Student: The target is a SirA family protein from Desulfurococcus: MVIVVLQLDLTKAGGCSDNPLSRLISIIKEKENDEVEVTTTPEIIPQGLAQLLGNRYGYKVSVKTVENNRIIYVFKKS

The starting nanobody, numbered sequentially, is: DVQLVESGGGLVQPGGSLRLSCAASESIANVELLAWYRQGPGEQRELVAVIFKDGIEAYADSVKGRFTISRDNAKNMVYLLMSNLRPEDTAVYYCNRNPRDPWGQGTQVTVSS

The two are predicted to dock like this:
């Protein structure tokens, strides 16, 4: 069994109209990935919002790493 | 960039109600997520409520059952109806659709007897 983990880095700018919330939502809404690791900051995705998004789209959300104002959320299909 | 302007704040007694408004400069019909945040004195900004494009609402645990978020796409408005207000709800309230956009001035809500 191969578990595919999608890596998503929201700390990198995607252009002047970039919306990191839209990018994350589009990925988890499609439910094509068993696990998504999201690198972000609390200012971009507060933990409360990450939990709400996981609940909305059927993912269990946990925190993998917090360092230098960076946080990695792990969205696992539940 | 969509500009969002908050209004409707004020001084209210504990247990009272207040409705905040957020006026958008452009259409919000296709915006995937609209949110209210708040920042109390000396605190970091925290999420209060979200409303999705399909109308689904979600709330922070601290306000669940007391606050209601809604949107009126025809008027380009987002609302936050706050009921049973508590002193800990005192904060500047902000609406936002994209955390990379500049934050507005916010609207002050003060809950005090």

Tutor: All structures and outcomes here are computed, and none is measured.

Student: What does Ile56Tyr in the binder's CDR2 do?

Tutor: The modelled interface improves, making this the incumbent. Both side chains lie against target Arg56, but an aromatic ring may suit arginine's flat, charged end better.

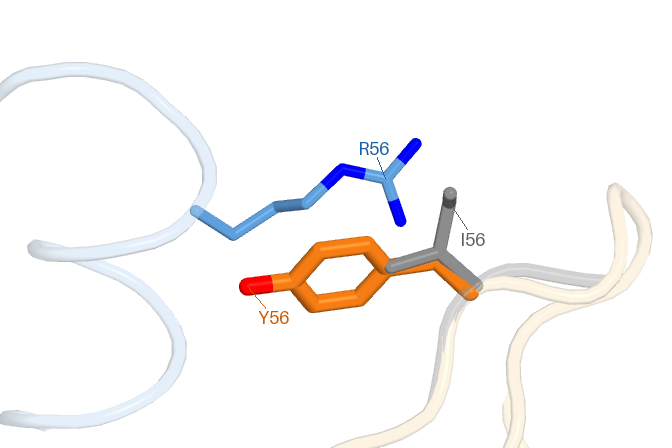
Ile56Tyr beside target Arg56, with the old side chain gray, the new one orange and target residues blue. In every panel, a dashed line is a polar contact in that particular model; some don't hold up in repeat predictions, and the text doesn't count them.

Student: And Phe52Tyr/Pro99Tyr?

Tutor: Predicted affinity falls sharply, with no reliable placement. The incumbent's Phe52, in CDR2, meets target Leu53, while Pro99, in CDR3, nestles against target Pro20, Leu21 and Ile44. Either nonpolar site might resent a larger, more polar residue.

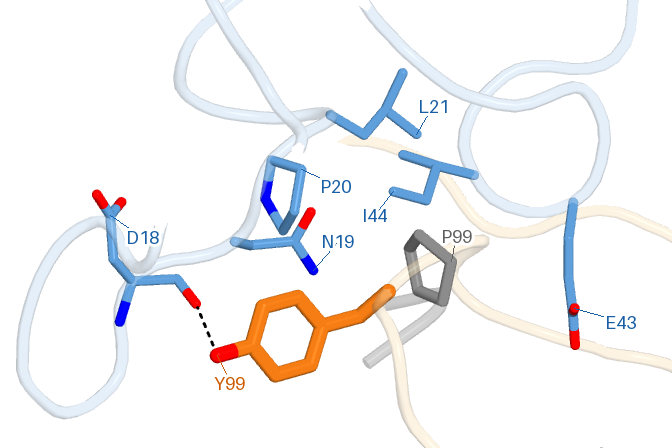
Pro99Tyr among target Asn19, Pro20, Leu21 and Ile44.

Student: What about Phe52Ala/Asp54Gln?

Tutor: The modelled interaction gets much weaker, and the pose becomes uncertain. Alanine lacks the ring that covers target Leu53, and neutral glutamine cannot replace Asp54's salt bridge to target Arg56. Either loss could matter.

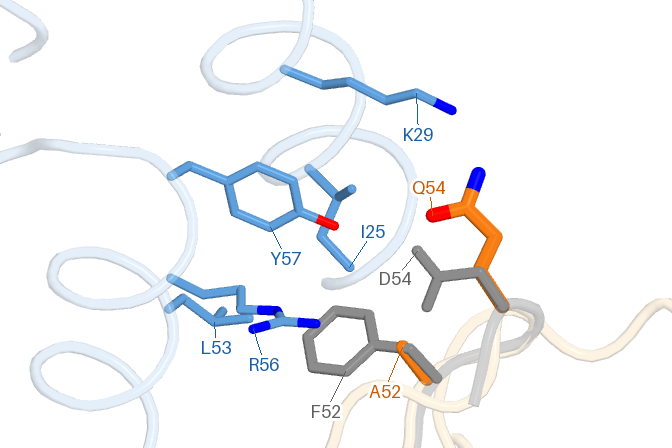
Phe52Ala/Asp54Gln near target Leu53, Arg56 and Tyr57.

Student: How does Asp54Glu/Ala58Tyr fare?

Tutor: It is predicted to impair binding. The longer acid pairs with target Lys29 instead of Arg56. Tyr58, also in CDR2, adds target Gly48 and Leu49 to alanine's Leu52 contact, but binder Pro99 loses target Pro20. Gains along the helix may disturb the fit elsewhere.

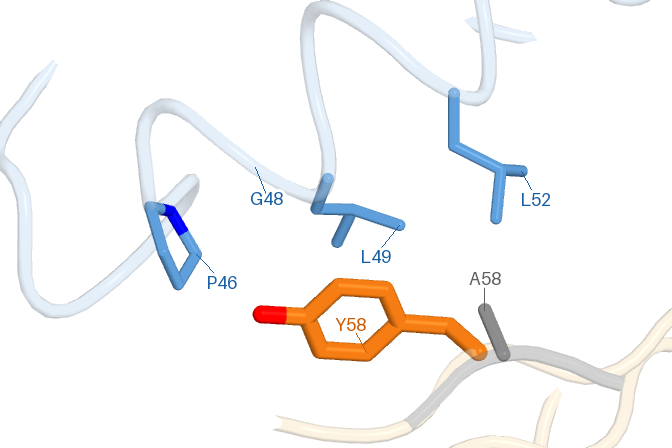
Ala58Tyr near target Gly48, Leu49 and Leu52, with the old binder overlaid on the new pose.

Student: Suppose the substitution is Pro99Arg alone.

Tutor: The candidate is far less likely to bind, by the model, which cannot place it convincingly. Target Pro20, Leu21 and Ile44 plausibly prefer a compact nonpolar partner, and proline may also hold CDR3 in shape.

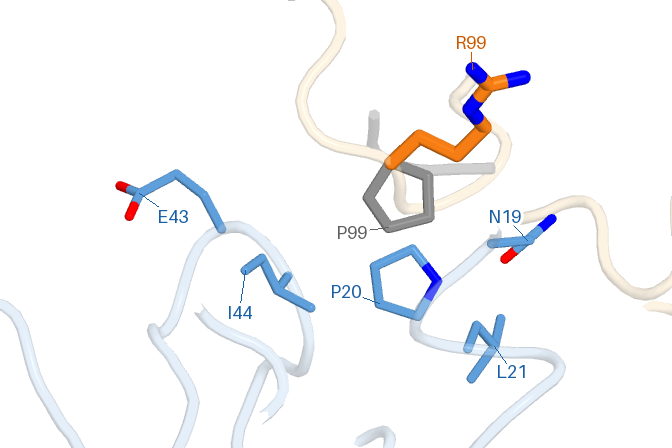
Pro99Arg beside target Pro20, Leu21 and Ile44.

Student: What happens with Tyr56Trp/Asn98Arg?

Tutor: The modelled interface deteriorates badly, leaving no trustworthy pose. In the incumbent's CDR3, Asn98 hydrogen-bonds to target Asp18's backbone and touches Asn19. Arginine may be too long there, though tryptophan beside target Arg56 could also contribute.

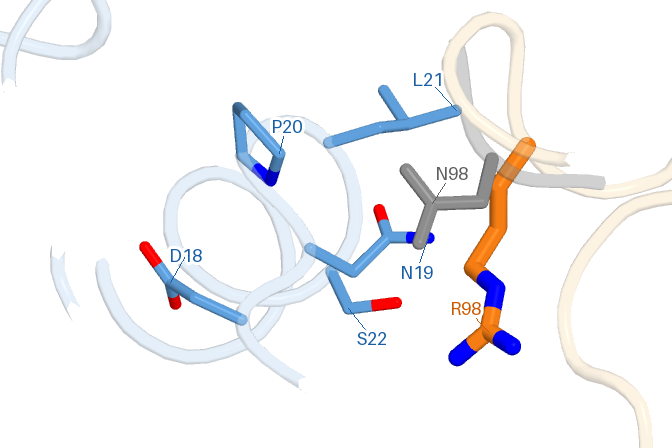
Asn98Arg near target Asp18 and Asn19.

Student: And Tyr56Ile/Pro99His?

Tutor: Predicted affinity falls. The pose shifts: Ile56 meets target Leu52 instead of Arg56, and His99 only grazes target Ser22, abandoning proline's nonpolar patch. Binder Glu32 gains a salt bridge to target Arg56, but CDR3 loses hydrogen bonds to target Asn19 and Leu10, probably a poor exchange.

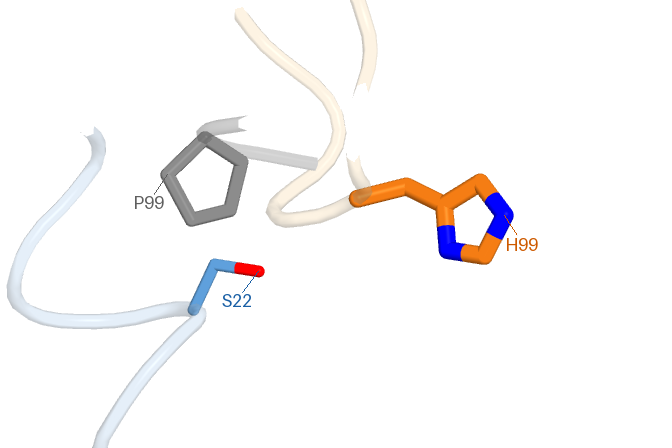
Pro99His near target Ser22, with the old binder overlaid on the new pose.

Student: What comes of Leu33Tyr/Arg100Trp?

Tutor: This pair is predicted to impair binding severely, with no dependable pose. Leu33, in CDR1, normally rests against target Ile25. Arg100, in CDR3, forms a salt bridge with target Asp18 and a hydrogen bond to Leu10's backbone. Tryptophan removes the charge, and either ring might crowd its site.

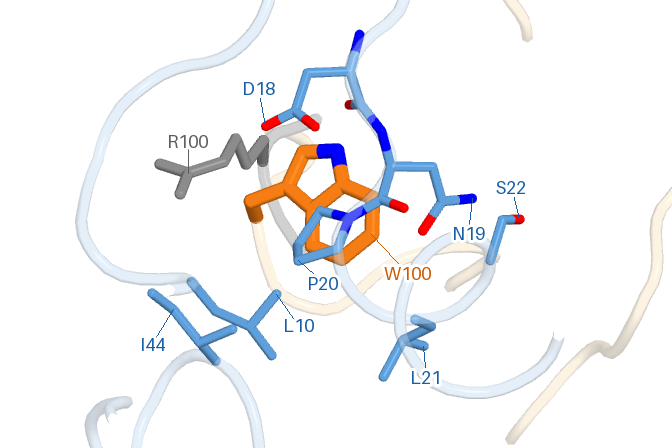
Leu33Tyr/Arg100Trp overlaid on the earlier pose, showing position 100 near target Leu10, Asp18 and Pro20.

Student: How about Tyr56Phe/Pro99Gly?

Tutor: The modelled interaction weakens greatly, and no clear placement emerges. Phenylalanine retains a ring for target Arg56, whereas glycine offers no side chain to target Pro20, Leu21 and Ile44 and may loosen CDR3. Glycine is the likelier cause, though it isn't isolated.

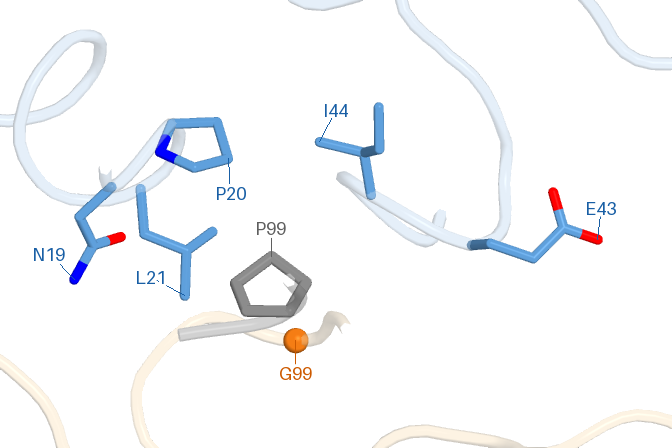
Pro99Gly near target Pro20, Leu21 and Ile44, overlaid on the earlier pose.

Student: What does Tyr56Asp/Tyr59Arg do?

Tutor: Predicted affinity is about unchanged, so the incumbent stays. Asp56 replaces ring contact with a salt bridge to target Arg56, suggesting that this arginine accepts either chemistry. Binder position 59, in CDR2, just brushes target Leu52 both before and after.

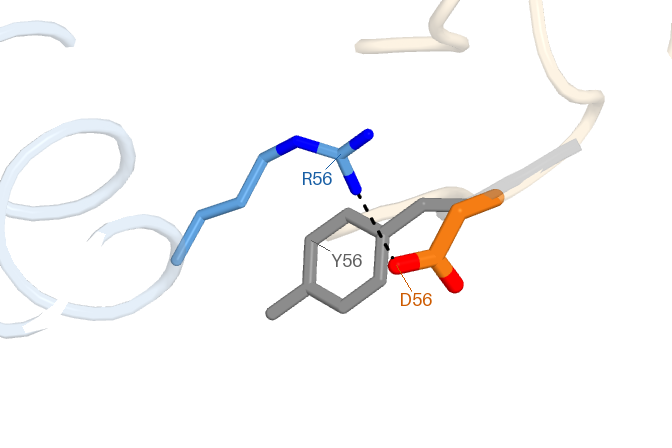
Tyr56Asp beside target Arg56.

Student: And Phe52Val/Arg100Tyr?

Tutor: The modelled interface deteriorates greatly. Val52 gives up target Leu53 and scarcely reaches Tyr57. Tyr100 touches target Ala13, Asn19, Pro20 and Ile44, but lacks arginine's bonds to Asp18 and Leu10. Binder Arg97 also loses its hydrogen bond to target Asn19. The added packing apparently cannot compensate.

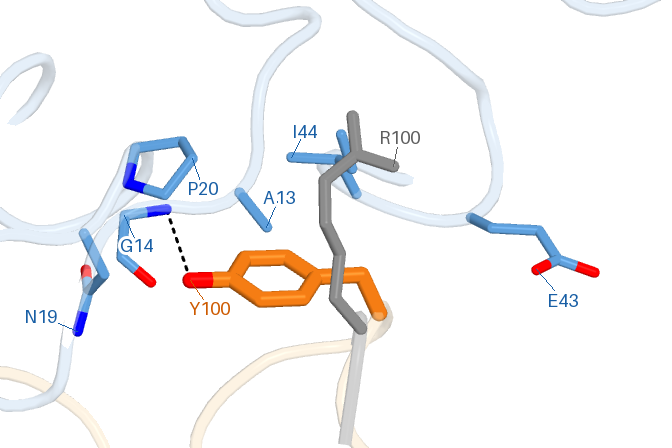
Arg100Tyr among target Ala13, Asn19, Pro20 and Ile44, with the old binder overlaid on the new pose.

Student: What of Arg97Lys/Pro99Arg?

Tutor: Binding becomes less likely, by the model. Lys97, in CDR3, makes no lasting contact, losing the backbone hydrogen bond to target Asn19. Arg99 bonds to target Glu43's backbone and touches Ile44 and Pro46, but leaves Pro20 and Leu21. The contacts don't explain why this pair suffers less than Pro99Arg alone.

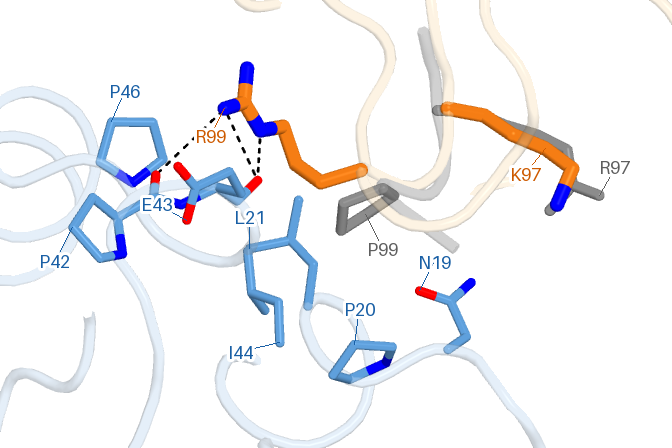
Arg97Lys/Pro99Arg near target Asn19, Glu43, Ile44 and Pro46.

Student: How does Asp54Ser/Asn98His turn out?

Tutor: Predicted affinity drops steeply, and the binder's position is unresolved. Serine cannot form the salt bridge to target Arg56, and histidine may not reproduce asparagine's bond to target Asp18's backbone. Their effects cannot be separated.

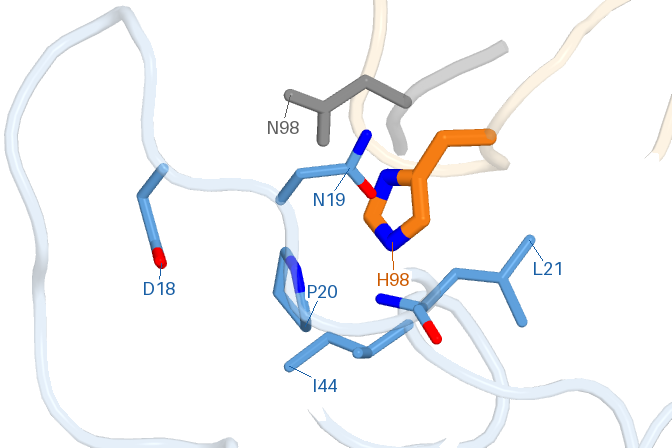
Asn98His beside target Asp18 and Asn19.

Student: What about Glu32Asp/Arg97Thr?

Tutor: The modelled interaction gets stronger, and both substitutions carry forward. In CDR1, Glu32 rests against nonpolar target Ile25, whereas the shorter Asp32 hydrogen-bonds to Ser22, plausibly a better setting for an acid. Thr97 keeps the backbone bond to target Asn19. Either change could supply the gain.

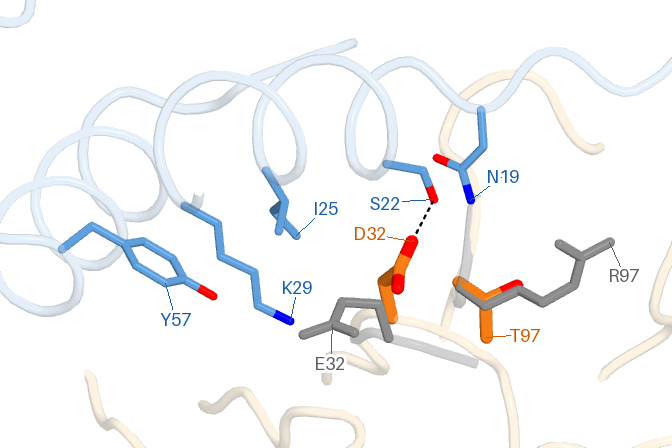
Glu32Asp/Arg97Thr near target Asn19, Ser22 and Ile25.

Student: And Thr97Trp/Asn98Asp?

Tutor: The modelled interaction gets weaker. Trp97 preserves the backbone bond to target Asn19, but Asp98 loses the one to Asp18, and binder Arg100 loses its bonds to the target's Leu10 and Lys12 backbone. Aspartate lacks asparagine's hydrogen-bond donor and brings like charge near target Asp18, although tryptophan may share responsibility.

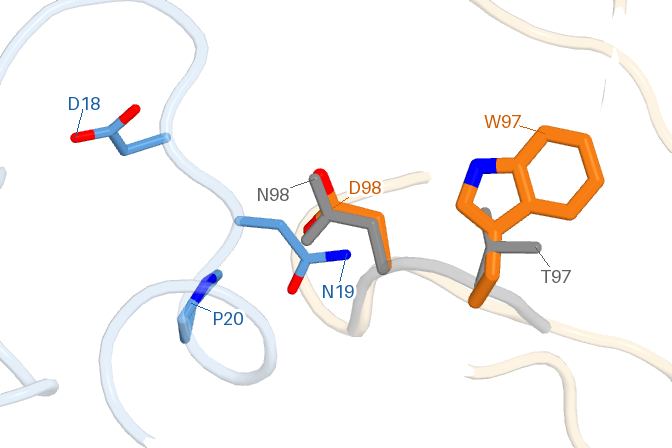
Thr97Trp/Asn98Asp near target Asp18, Asn19 and Pro20.

Student: What happens with Val50Leu/Phe52Met?

Tutor: This is predicted to improve binding and becomes the incumbent. In CDR2, Val50 only skims target Leu49 and Leu52, while the longer Leu50 settles against Leu52. Met52 keeps phenylalanine's contacts with target Leu53, Arg56 and Tyr57 and adds Ile25. Together they seem to fill this largely hydrophobic surface better.

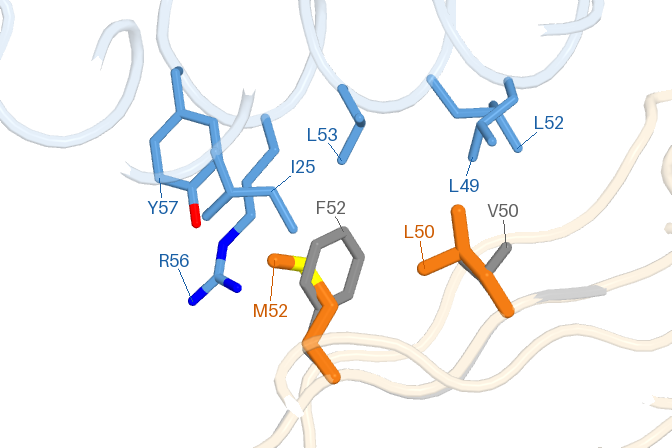
Val50Leu/Phe52Met against target Ile25, Leu52, Leu53, Arg56 and Tyr57.

Student: And Leu50Val/Met52Tyr?

Tutor: Predicted affinity falls. Val50 again hardly reaches target Leu49 and Leu52, and Tyr52 retains target Leu53, Arg56 and Tyr57 but misses Ile25. Both recent packing gains disappear, which probably explains the decline.

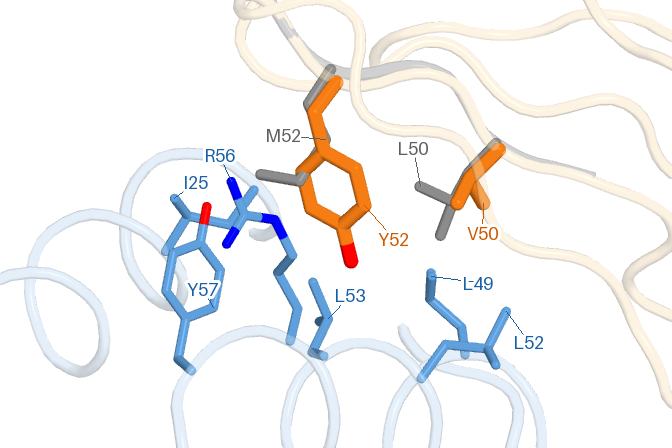
Leu50Val/Met52Tyr against target Ile25, Leu52, Leu53, Arg56 and Tyr57.

Student: What does Tyr59Phe/Thr97Glu do?

Tutor: The modelled interface is about as good as before, and the incumbent stands. Binder position 59 remains marginal to target Leu52. Glu97 keeps the backbone bond to target Asn19 and adds another hydrogen bond to it, without evident benefit.

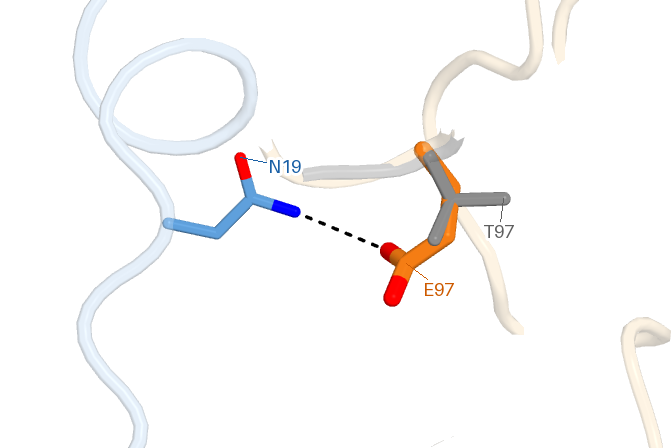
Thr97Glu beside target Asn19.

Student: Which design is best overall?

Tutor: The one carrying Glu32Asp/Val50Leu/Phe52Met/Ile56Tyr/Arg97Thr, with a confidently modelled interface and predicted binding far better than at the start: DVQLVESGGGLVQPGGSLRLSCAASESIANVDLLAWYRQGPGEQRELVALIMKDGYEAYADSVKGRFTISRDNAKNMVYLLMSNLRPEDTAVYYCNTNPRDPWGQGTQVTVSS

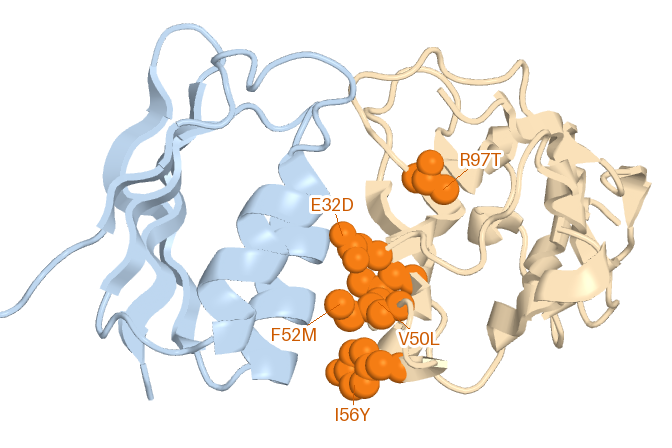
The final complex, with the target pale blue, the binder pale orange and substituted side chains as orange spheres.

Student: What does this target want from a binder?

Tutor: At the target's loops, the predictions favor binder Asn98 bonding to Asp18's backbone, compact Pro99 against Pro20, Leu21 and Ile44, and positive Arg100 pairing with Asp18. Binder position 97 holds target Asn19 through a backbone bond and accepts varied side chains.

Along the target's helices, they favor nonpolar binder residues: Leu33 against Ile25, Leu50 against Leu52, and flexible Met52 spanning Ile25 and Leu53. Binder Asp32 suits target Ser22, while Asp54 and a tyrosine or possibly an acid at 56 suit target Arg56.

They disfavor replacing binder Pro99 and, less certainly because these changes came in pairs, shrinking residue 52, replacing Asp54 or Asn98, or exchanging Arg100 for an aromatic.